Mutating a nanobody against a bacterial cation transport regulator

A tryptophan, offering its broad indole ring from one of the helices, was the landmark of the site on this bacterial cation transport regulator. Lysines and glutamates lined the same helix, and a patch of aromatic and proline residues lay nearby, toward the N-terminus. All structures here were modelled, and every gain, loss or tie is a computed estimate rather than a measurement.

Target sequence: MPYASISELPDAVRDHVPKHAQEIYKEAFNSAWNEYADKDARRGDESREEAAHKVAWAAVKKQYRKGADGDWHAQSPSRKVRTAGRAP

Starting nanobody: QVQLQESGGGLVQAGGSLRLSCAKSGRGFIVLTMGWFRQAPGKEREFVAAISSYRGRTNYADSVKGRFTILRDKGMNTAYLQMNSLEPEDTAVYYCAAKGLSEDSDSLEYFWGQGTQVTVSS

Folding the sequences together gives this model.
């Protein structure tokens, strides 16, 4: 069964990334788990669980990156805010 | 880089017990499964036990069920193999293995330890 909450995620994941990234991981894992119910949708010797973990980690990396401190941080917004400065 | 280091091997009398440990060092690898394989002289390496990060699911070779127990710490940095009721046929080099995701490549990768000798005398 897929994960109902981030507290059910593997400790290796929970200790690896911040809680918001864990929410992304959980949602992507659950979605991929359902998608990979058919063995033909998976590649090589990957189990359904392994395939779902790969998708979940890739989803986290779309929004998080590893910092120089070795910890994972939300991708810094490099949006075009340099002209606006700060909003009150 | 990731390294696995086994410990806890040695000589034990038949009927005795040993506990093997496997410590993962290094970063950049999210461990999904840790396990133990063994290789007796003149034989192929064979599966012994594995533990998954997903809900702690375990699998055992038929030859060790009921006698061996695989355990892990919460972070999947250490796996243990509790071996009870040891028999001379359990004599082998025991290898720790880990399967998981490389942070950089999103691919599944395997790592192996150097092995630890277990010798069971009759």
């Amino acid at each position: 069964m897929p994960y109902a909450s981030i507290s059910e995620l593997p400790d290796a994941v929970r200790d690896h990334v911040p809680k918001h990234a864990q929410e992304i991981y959980k949602e992507a894992f659950n979605s991929a788990w359902n998608e990979y119910a058919d063995k033909d949708a998976r590649r090589g010797d990957e189990s359904r669980e392994e395939a779902a973990h790969k998708v979940a980690w890739a989803a986290v990396k779309k929004q998080y990156r590893k910092g120089a401190d070795g910890d994972w941080h939300a991708q810094s917004p490099s949006r075009k805010v340099r002209t606006a400065g700060r909003a009150p | 880089q990731v390294q696995l280091q086994e410990s806890g091997g040695g000589l034990v009398q038949a009927g005795g017990s040993l506990r093997l440990s496997c410590a993962k060092s290094g970063r950049g690898f999210i461990v999904l499964t840790m396990g133990w394989f063994r290789q007796a002289p003149g034989k192929e390496r064979e599966f012994v036990a594995a533990i998954s990060s997903y809900r702690g699911r375990t699998n055992y070779a038929d030859s060790v069920k009921g006698r061996f127990t695989i355990l892990r710490d919460k972070g999947m940095n250490t796996a243990y193999l509790q071996m009870n009721s040891l028999e001379p046929e359990d004599t082998a080099v025991y290898y720790c293995a880990a399967k998981g995701l490389s942070e950089d490549s999103d691919s599944l990768e395997y790592f192996w330890g150097q092995g630890t000798q277990v010798t069971v005398s009759s």

Numbering runs sequentially along each chain, with no antibody scheme applied. In the starting model, the binder's Ile30 in CDR1 and Leu101 and Glu103 in CDR3 gathered around that tryptophan, the target's Trp57. CDR2 lay against the N-terminal patch, while CDR3 also made salt bridges to the target's Glu50, Lys61 and Lys66. Each round mutated the baseline, the best design so far, and only mutations that improved on it were carried forward.

1. The first round changed leucine 32 to phenylalanine in CDR1 and serine 52 to alanine in CDR2. The leucine had packed against the target's His53, and the serine had hydrogen-bonded to its Glu49. Predicted affinity was about the same. The phenylalanine still met the histidine, while the alanine only grazed Glu49. Either the hydrogen bond was worth little, or other changes, such as binder Arg27 reaching target His16, offset its loss.

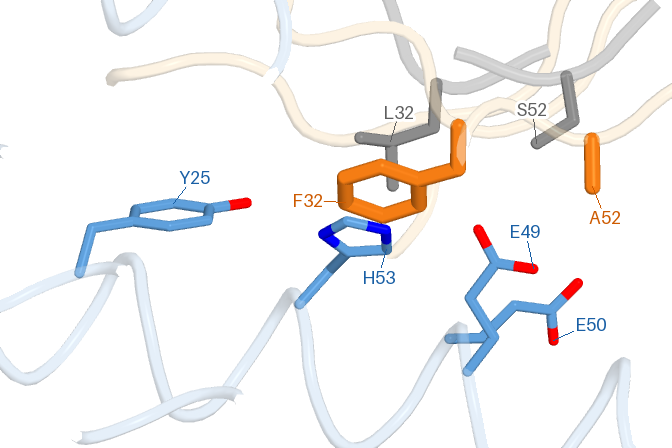
Leucine 32 to phenylalanine and serine 52 to alanine near target Glu49 and His53, with old side chains gray, new ones orange and target residues blue. These views use one predicted model apiece and draw its polar contacts as dashes; the text follows the consensus of the predictions, so the two can differ.

2. In CDR3, serine 105 to threonine altered a residue that just brushed the target's Lys61. Computed binding held steady. Threonine made the same glancing contact, so its extra methyl group probably had little to pack against.

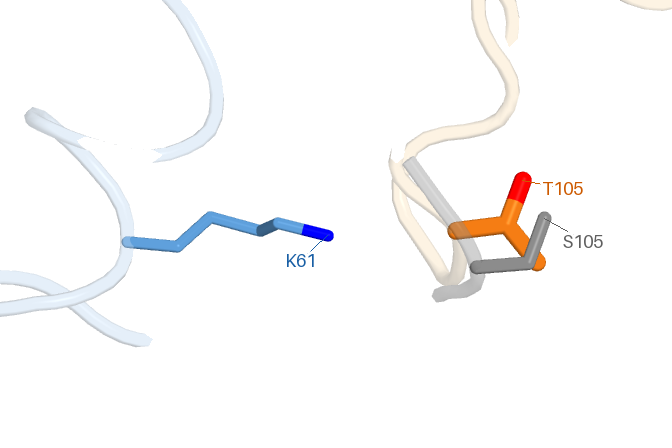
Serine 105 to threonine, with target Lys61.

3. Tyrosine 54 to methionine replaced a CDR2 ring that rested on the target's Tyr3, Phe29 and Glu49. The mutant was predicted to bind about as well as the baseline. Methionine touched target Pro2 and Glu49 but left the aromatic residues, and binder Arg55 lost its hydrogen bonds to the target's N-terminal backbone. A flexible, nonpolar chain seemed an adequate substitute, and no more.

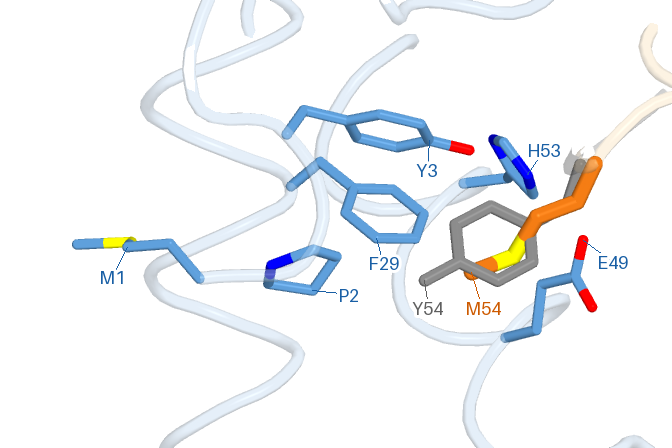
Tyrosine 54 to methionine among target Pro2, Tyr3, Phe29 and Glu49.

4. Leucine 32 to threonine was paired with serine 102 to phenylalanine in CDR3. The leucine had leaned on target His53, and the serine had scarcely reached Trp57. Together they left predicted affinity essentially unchanged. The nanobody shifted, with the threonine packing against target Glu49 and Glu50 and hydrogen-bonding to the latter, while the phenylalanine found no lasting partner. Binder Tyr54 left target Tyr3 and Phe29, so gains and losses may have cancelled.

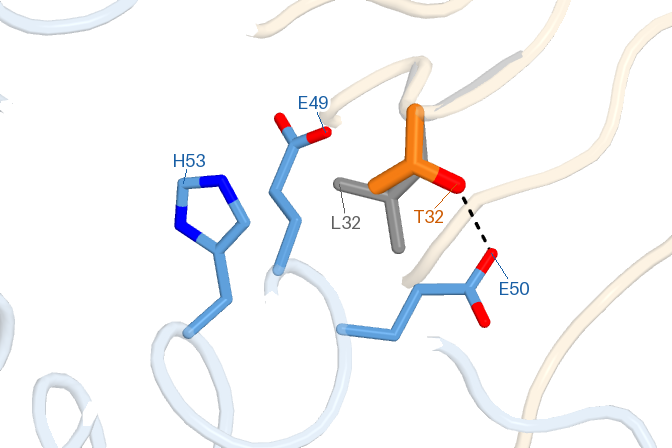
Leucine 32 to threonine near target Glu49, Glu50 and His53, with the old binder laid onto the new pose.

5. Next came arginine 27 to leucine in CDR1 and serine 53 to phenylalanine in CDR2. The arginine had no stable contact in the baseline, and the serine sat against the target's Pro10. The pair was expected neither to help nor to hurt. Leucine reached target His16, and phenylalanine spread across Tyr3, Leu9 and Pro10. Binder Arg55 again lost its hydrogen bonds to the N-terminus, which may have offset the added packing.

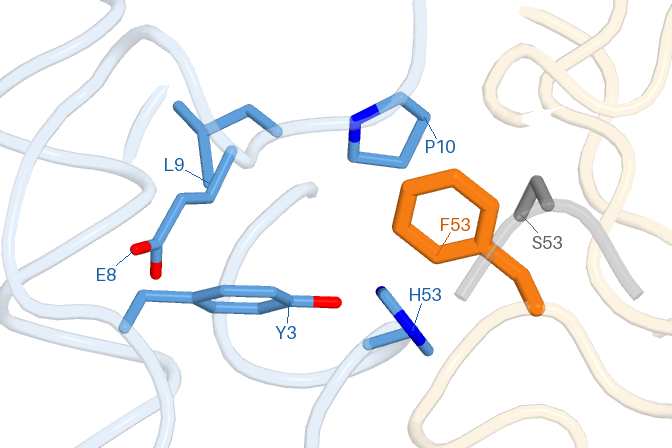
Serine 53 to phenylalanine beside target Tyr3, Leu9 and Pro10.

6. Serine 52 to valine and serine 53 to histidine changed CDR2 neighbors that had, respectively, hydrogen-bonded to target Glu49 and touched Pro10. Predicted affinity was higher, and this design became the baseline. Valine hardly contacted Glu49, but the histidine packed on target Tyr3, Leu9 and Pro10 and hydrogen-bonded to Tyr3. Binder Arg27 also engaged target His16, and Ile30 reached Pro10. A ring that can both pack and hydrogen-bond plausibly suited this patch, though neither mutation was tested alone.

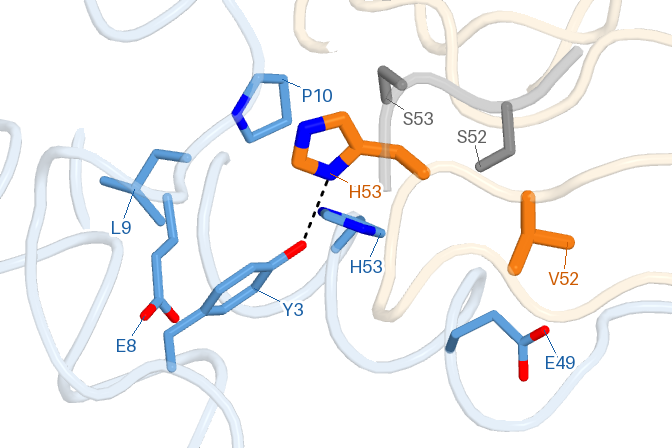
Serine 52 to valine and serine 53 to histidine, with target Tyr3, Leu9, Pro10 and Glu49.

7. Leucine 101 to tyrosine changed a CDR3 residue lying against the target's Lys54 and Trp57. Computed binding went down sharply. No reliable complex emerged, so there were no new contacts to inspect. A longer, rigid ring may not have fitted where leucine nestled against the helix.

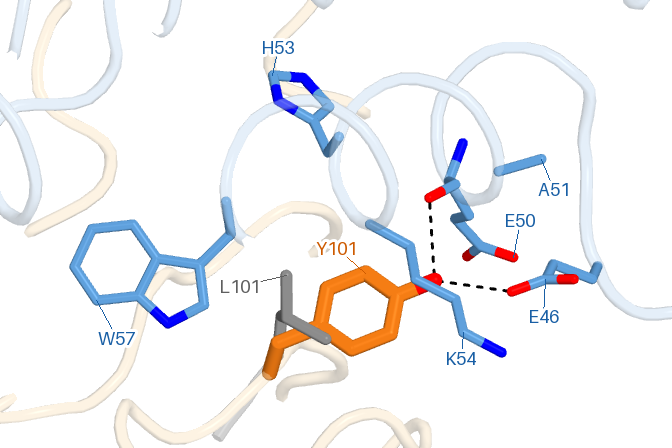
Leucine 101 to tyrosine near target His53, Lys54 and Trp57.

8. The binder's Lys99, in CDR3, had packed against target Glu50 and formed a salt bridge with it. Mutating lysine 99 to serine was expected to reduce affinity greatly, and the model could not place the nanobody with confidence. Serine has neither the charge nor the reach of lysine, which suggests that this ion pair helped anchor the loop.

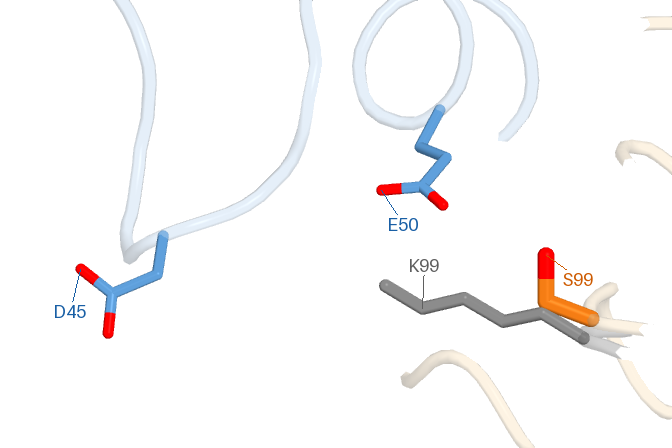
Lysine 99 to serine, with target Asp45 and Glu50.

9. Serine 102 to tryptophan put a large ring where the binder had only skimmed target Trp57. This design was predicted to bind far worse and yielded no dependable pose. The serine's slight contact does not explain that, and phenylalanine had been tolerated here in round 4, alongside another mutation. Perhaps the still larger indole disturbed the shape of CDR3.

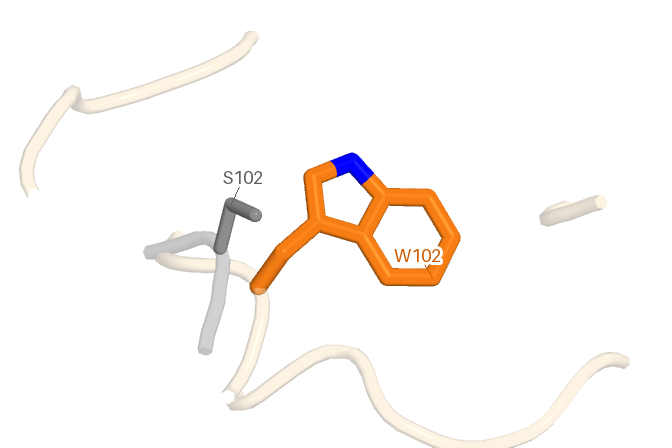
Serine 102 to tryptophan, with no target residue close enough to be drawn.

10. This round combined histidine 53 to methionine with glutamate 103 to tyrosine. The binder's histidine had packed on target Tyr3, Leu9 and Pro10, with a hydrogen bond to Tyr3. The glutamate had rested on Trp57, its backbone hydrogen-bonded to target Trp57 and Lys61. Predicted affinity was much lower, and the binding mode was left uncertain. With both CDR2 and CDR3 altered, the loss could not be assigned to either mutation.

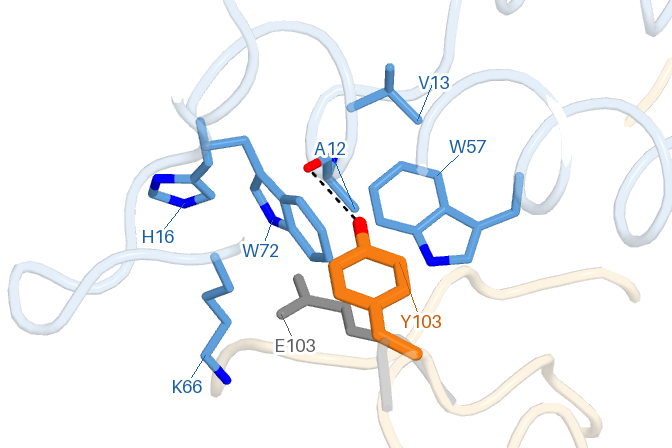
Glutamate 103 to tyrosine near target Ala12, His16, Trp57, Lys66 and Trp72.

11. Tyrosine 54 to tryptophan enlarged a ring that by now packed against the target's Pro2, Tyr3, Phe29, Trp33 and Glu49. The mutation was expected to reduce affinity. Tryptophan kept all those partners and added a hydrogen bond to the backbone of Pro2, so the contacts alone did not account for the drop. The bigger ring may have been a strained fit.

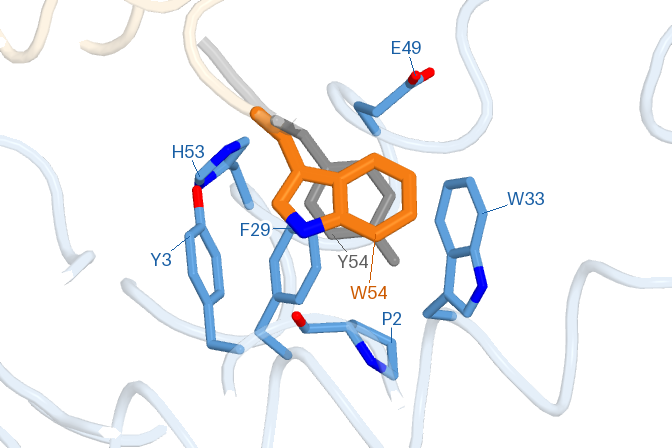
Tyrosine 54 to tryptophan among target Pro2, Tyr3, Phe29, Trp33 and Glu49.

12. Tyrosine 54 to phenylalanine removed the hydroxyl from the same ring, in that same pocket around target Phe29 and Trp33. Computed binding went up substantially, making this the new baseline. The packing partners were unchanged. Tyrosine's hydroxyl had shown no hydrogen bond to the target, so removing it probably spared the cost of burying an unpaired polar group. Phenylalanine also kept the aromatic face that methionine lacked, without tryptophan's bulk.

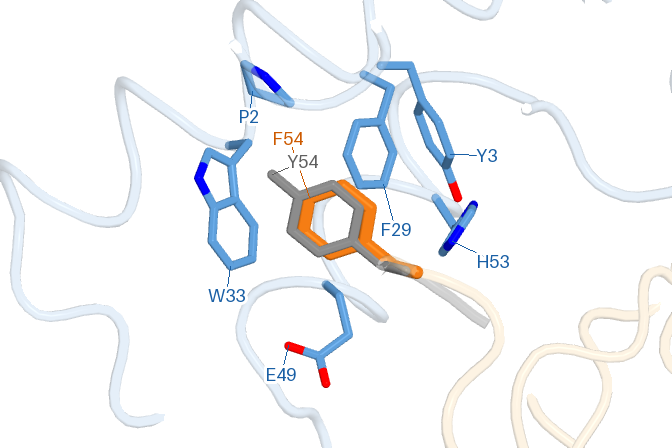
Tyrosine 54 to phenylalanine, surrounded by target Pro2, Tyr3, Phe29, Trp33 and Glu49.

13. Leucine 32 to glutamine replaced a side chain now packed against target Glu50 and His53. Predicted affinity fell steeply, and no convincing pose was found. Phenylalanine and threonine had both been accommodated in earlier pairs, so neither size nor polarity alone seemed responsible. A long, flexible side chain with a polar tip may have been particularly hard to bury here.

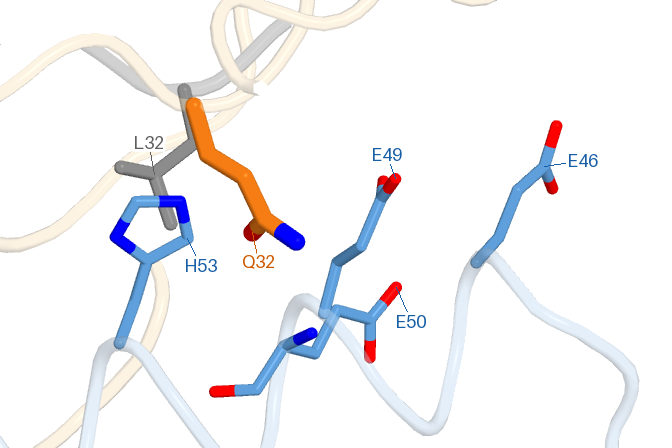
Leucine 32 to glutamine near target Glu49, Glu50 and His53.

14. Glutamate 103 to methionine took the charge off a residue that lay on target Trp57 and hydrogen-bonded through its backbone to Trp57 and Lys61. The mutant was predicted to bind better and took over as the baseline. Methionine preserved the backbone bonds and packed against target Ala12 and Trp72 as well as Trp57, while binder Ile30 traded Ala12 for Tyr25. Glutamate's initial salt bridge to target Lys66 had already lapsed, and a pliable, nonpolar chain probably suited the tryptophans better than an unpaired charge.

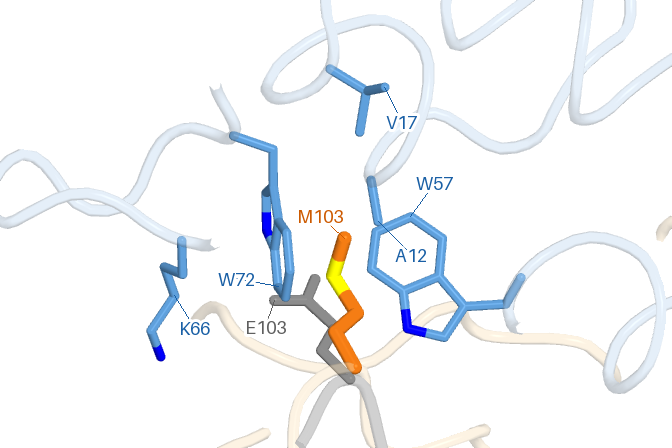
Glutamate 103 to methionine beside target Ala12, Trp57 and Trp72.

15. Leucine 101 to tryptophan came with aspartate 106 to glutamine, both in CDR3. The leucine had packed on target His53, Lys54 and Trp57, and the aspartate had formed a salt bridge with Lys61. The combination was expected to hurt binding badly. Tryptophan kept leucine's partners, but the nanobody moved, and glutamine touched Trp57 while offering Lys61 only a hydrogen bond. Crowding at position 101 would agree with round 7, although the lost salt bridge could also have contributed.

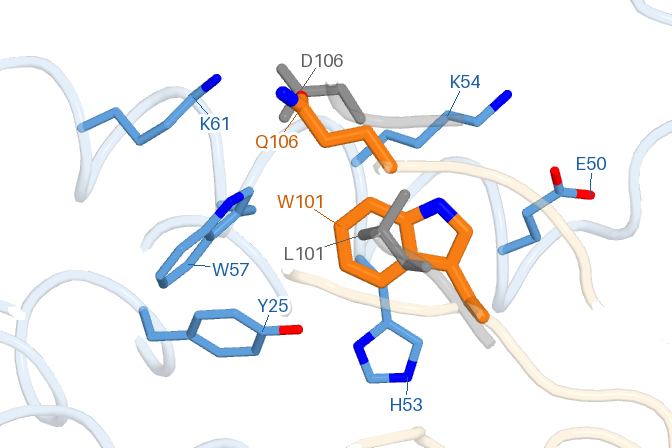
Leucine 101 to tryptophan and aspartate 106 to glutamine, with target His53, Lys54, Trp57 and Lys61.

16. Glycine 100 to alanine and leucine 108 to isoleucine were also made in CDR3. The glycine had no persistent target contact, whereas the leucine lay along target Glu46, Glu50 and Lys54. Computed binding barely moved. Alanine stayed out of the interface and isoleucine gave up only Glu46, suggesting that this contact mattered little.

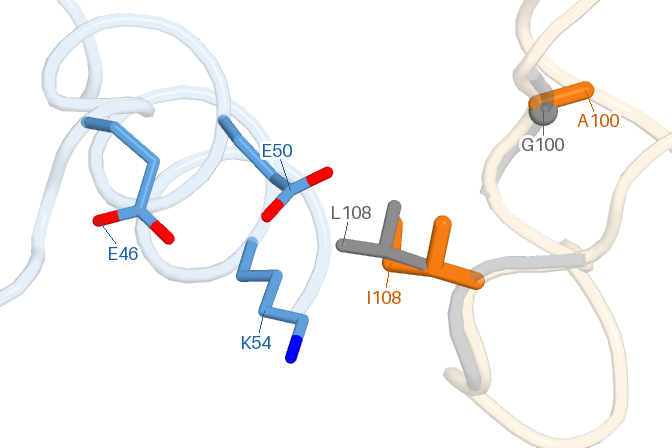
Glycine 100 to alanine and leucine 108 to isoleucine, with target Glu46, Glu50 and Lys54.

17. Serine 102 to aspartate, at the fringe of target Trp57, accompanied leucine 108 to isoleucine, which again altered the residue lying on Glu46, Glu50 and Lys54. Predicted affinity stayed level with the baseline. Isoleucine behaved as before, and aspartate formed no steady contact, so its charge probably remained in solvent.

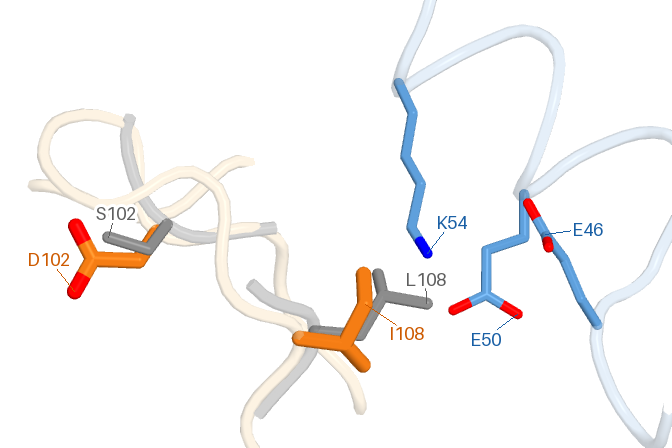
Serine 102 to aspartate and leucine 108 to isoleucine, with target Glu46, Glu50 and Lys54.

18. Methionine 103 to tyrosine replaced the side chain packed against target Ala12, Trp57 and Trp72. The design was predicted to bind much worse. Tyrosine retained those contacts and hydrogen-bonded to the backbone of Ala12, but binder Asp104 lost its backbone bond to target Lys61, and Ile30 left Tyr25. The rigid ring may have nudged its neighbors out of place, and could also have contributed to the loss in round 10.

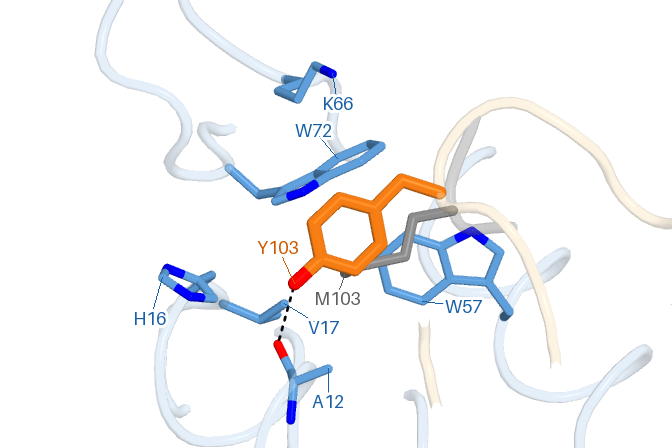
Methionine 103 to tyrosine near target Ala12, Trp57 and Trp72.

The best design was the one from round 14, carrying serine 52 to valine, serine 53 to histidine, tyrosine 54 to phenylalanine and glutamate 103 to methionine. Its interface was modelled with confidence, and its predicted affinity was far higher than that of the starting nanobody.

Final nanobody: QVQLQESGGGLVQAGGSLRLSCAKSGRGFIVLTMGWFRQAPGKEREFVAAIVHFRGRTNYADSVKGRFTILRDKGMNTAYLQMNSLEPEDTAVYYCAAKGLSMDSDSLEYFWGQGTQVTVSS

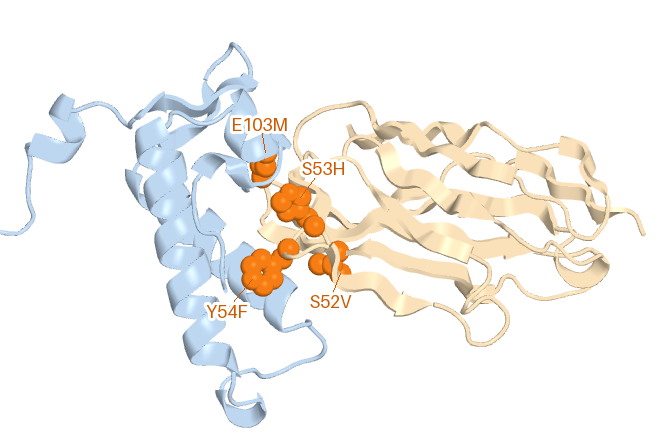
The whole final complex, with the target pale blue, the binder pale orange and the side chains that differ from the start as orange spheres.

For this target, the predictions favored well-fitted nonpolar side chains on two patches. At the N-terminal patch, binder position 54 did best as phenylalanine, against target Tyr3, Phe29 and Trp33. Histidine at 53, introduced together with valine at 52, supplied packing and a hydrogen bond to target Tyr3. Around the target's Trp57, the preference was for aliphatic or flexible binder residues: leucine at 101 and methionine at 103, supported by the untested isoleucine at 30.

Along the charged helix, the predictions favored keeping binder Lys99 opposite target Glu50 and, less certainly, binder Asp106 opposite target Lys61. Binder positions 100, 105 and 108 accepted conservative changes without computed gain. The choices to avoid in the binder were aromatic rings at 101 and 103, tryptophan at 54 or 102, glutamine at 32 and loss of the long, positive side chain at 99. Extra bulk or an extra hydrogen bond did not reliably raise predicted affinity, and the largest computed gain came from deleting a hydroxyl on a ring that already fitted.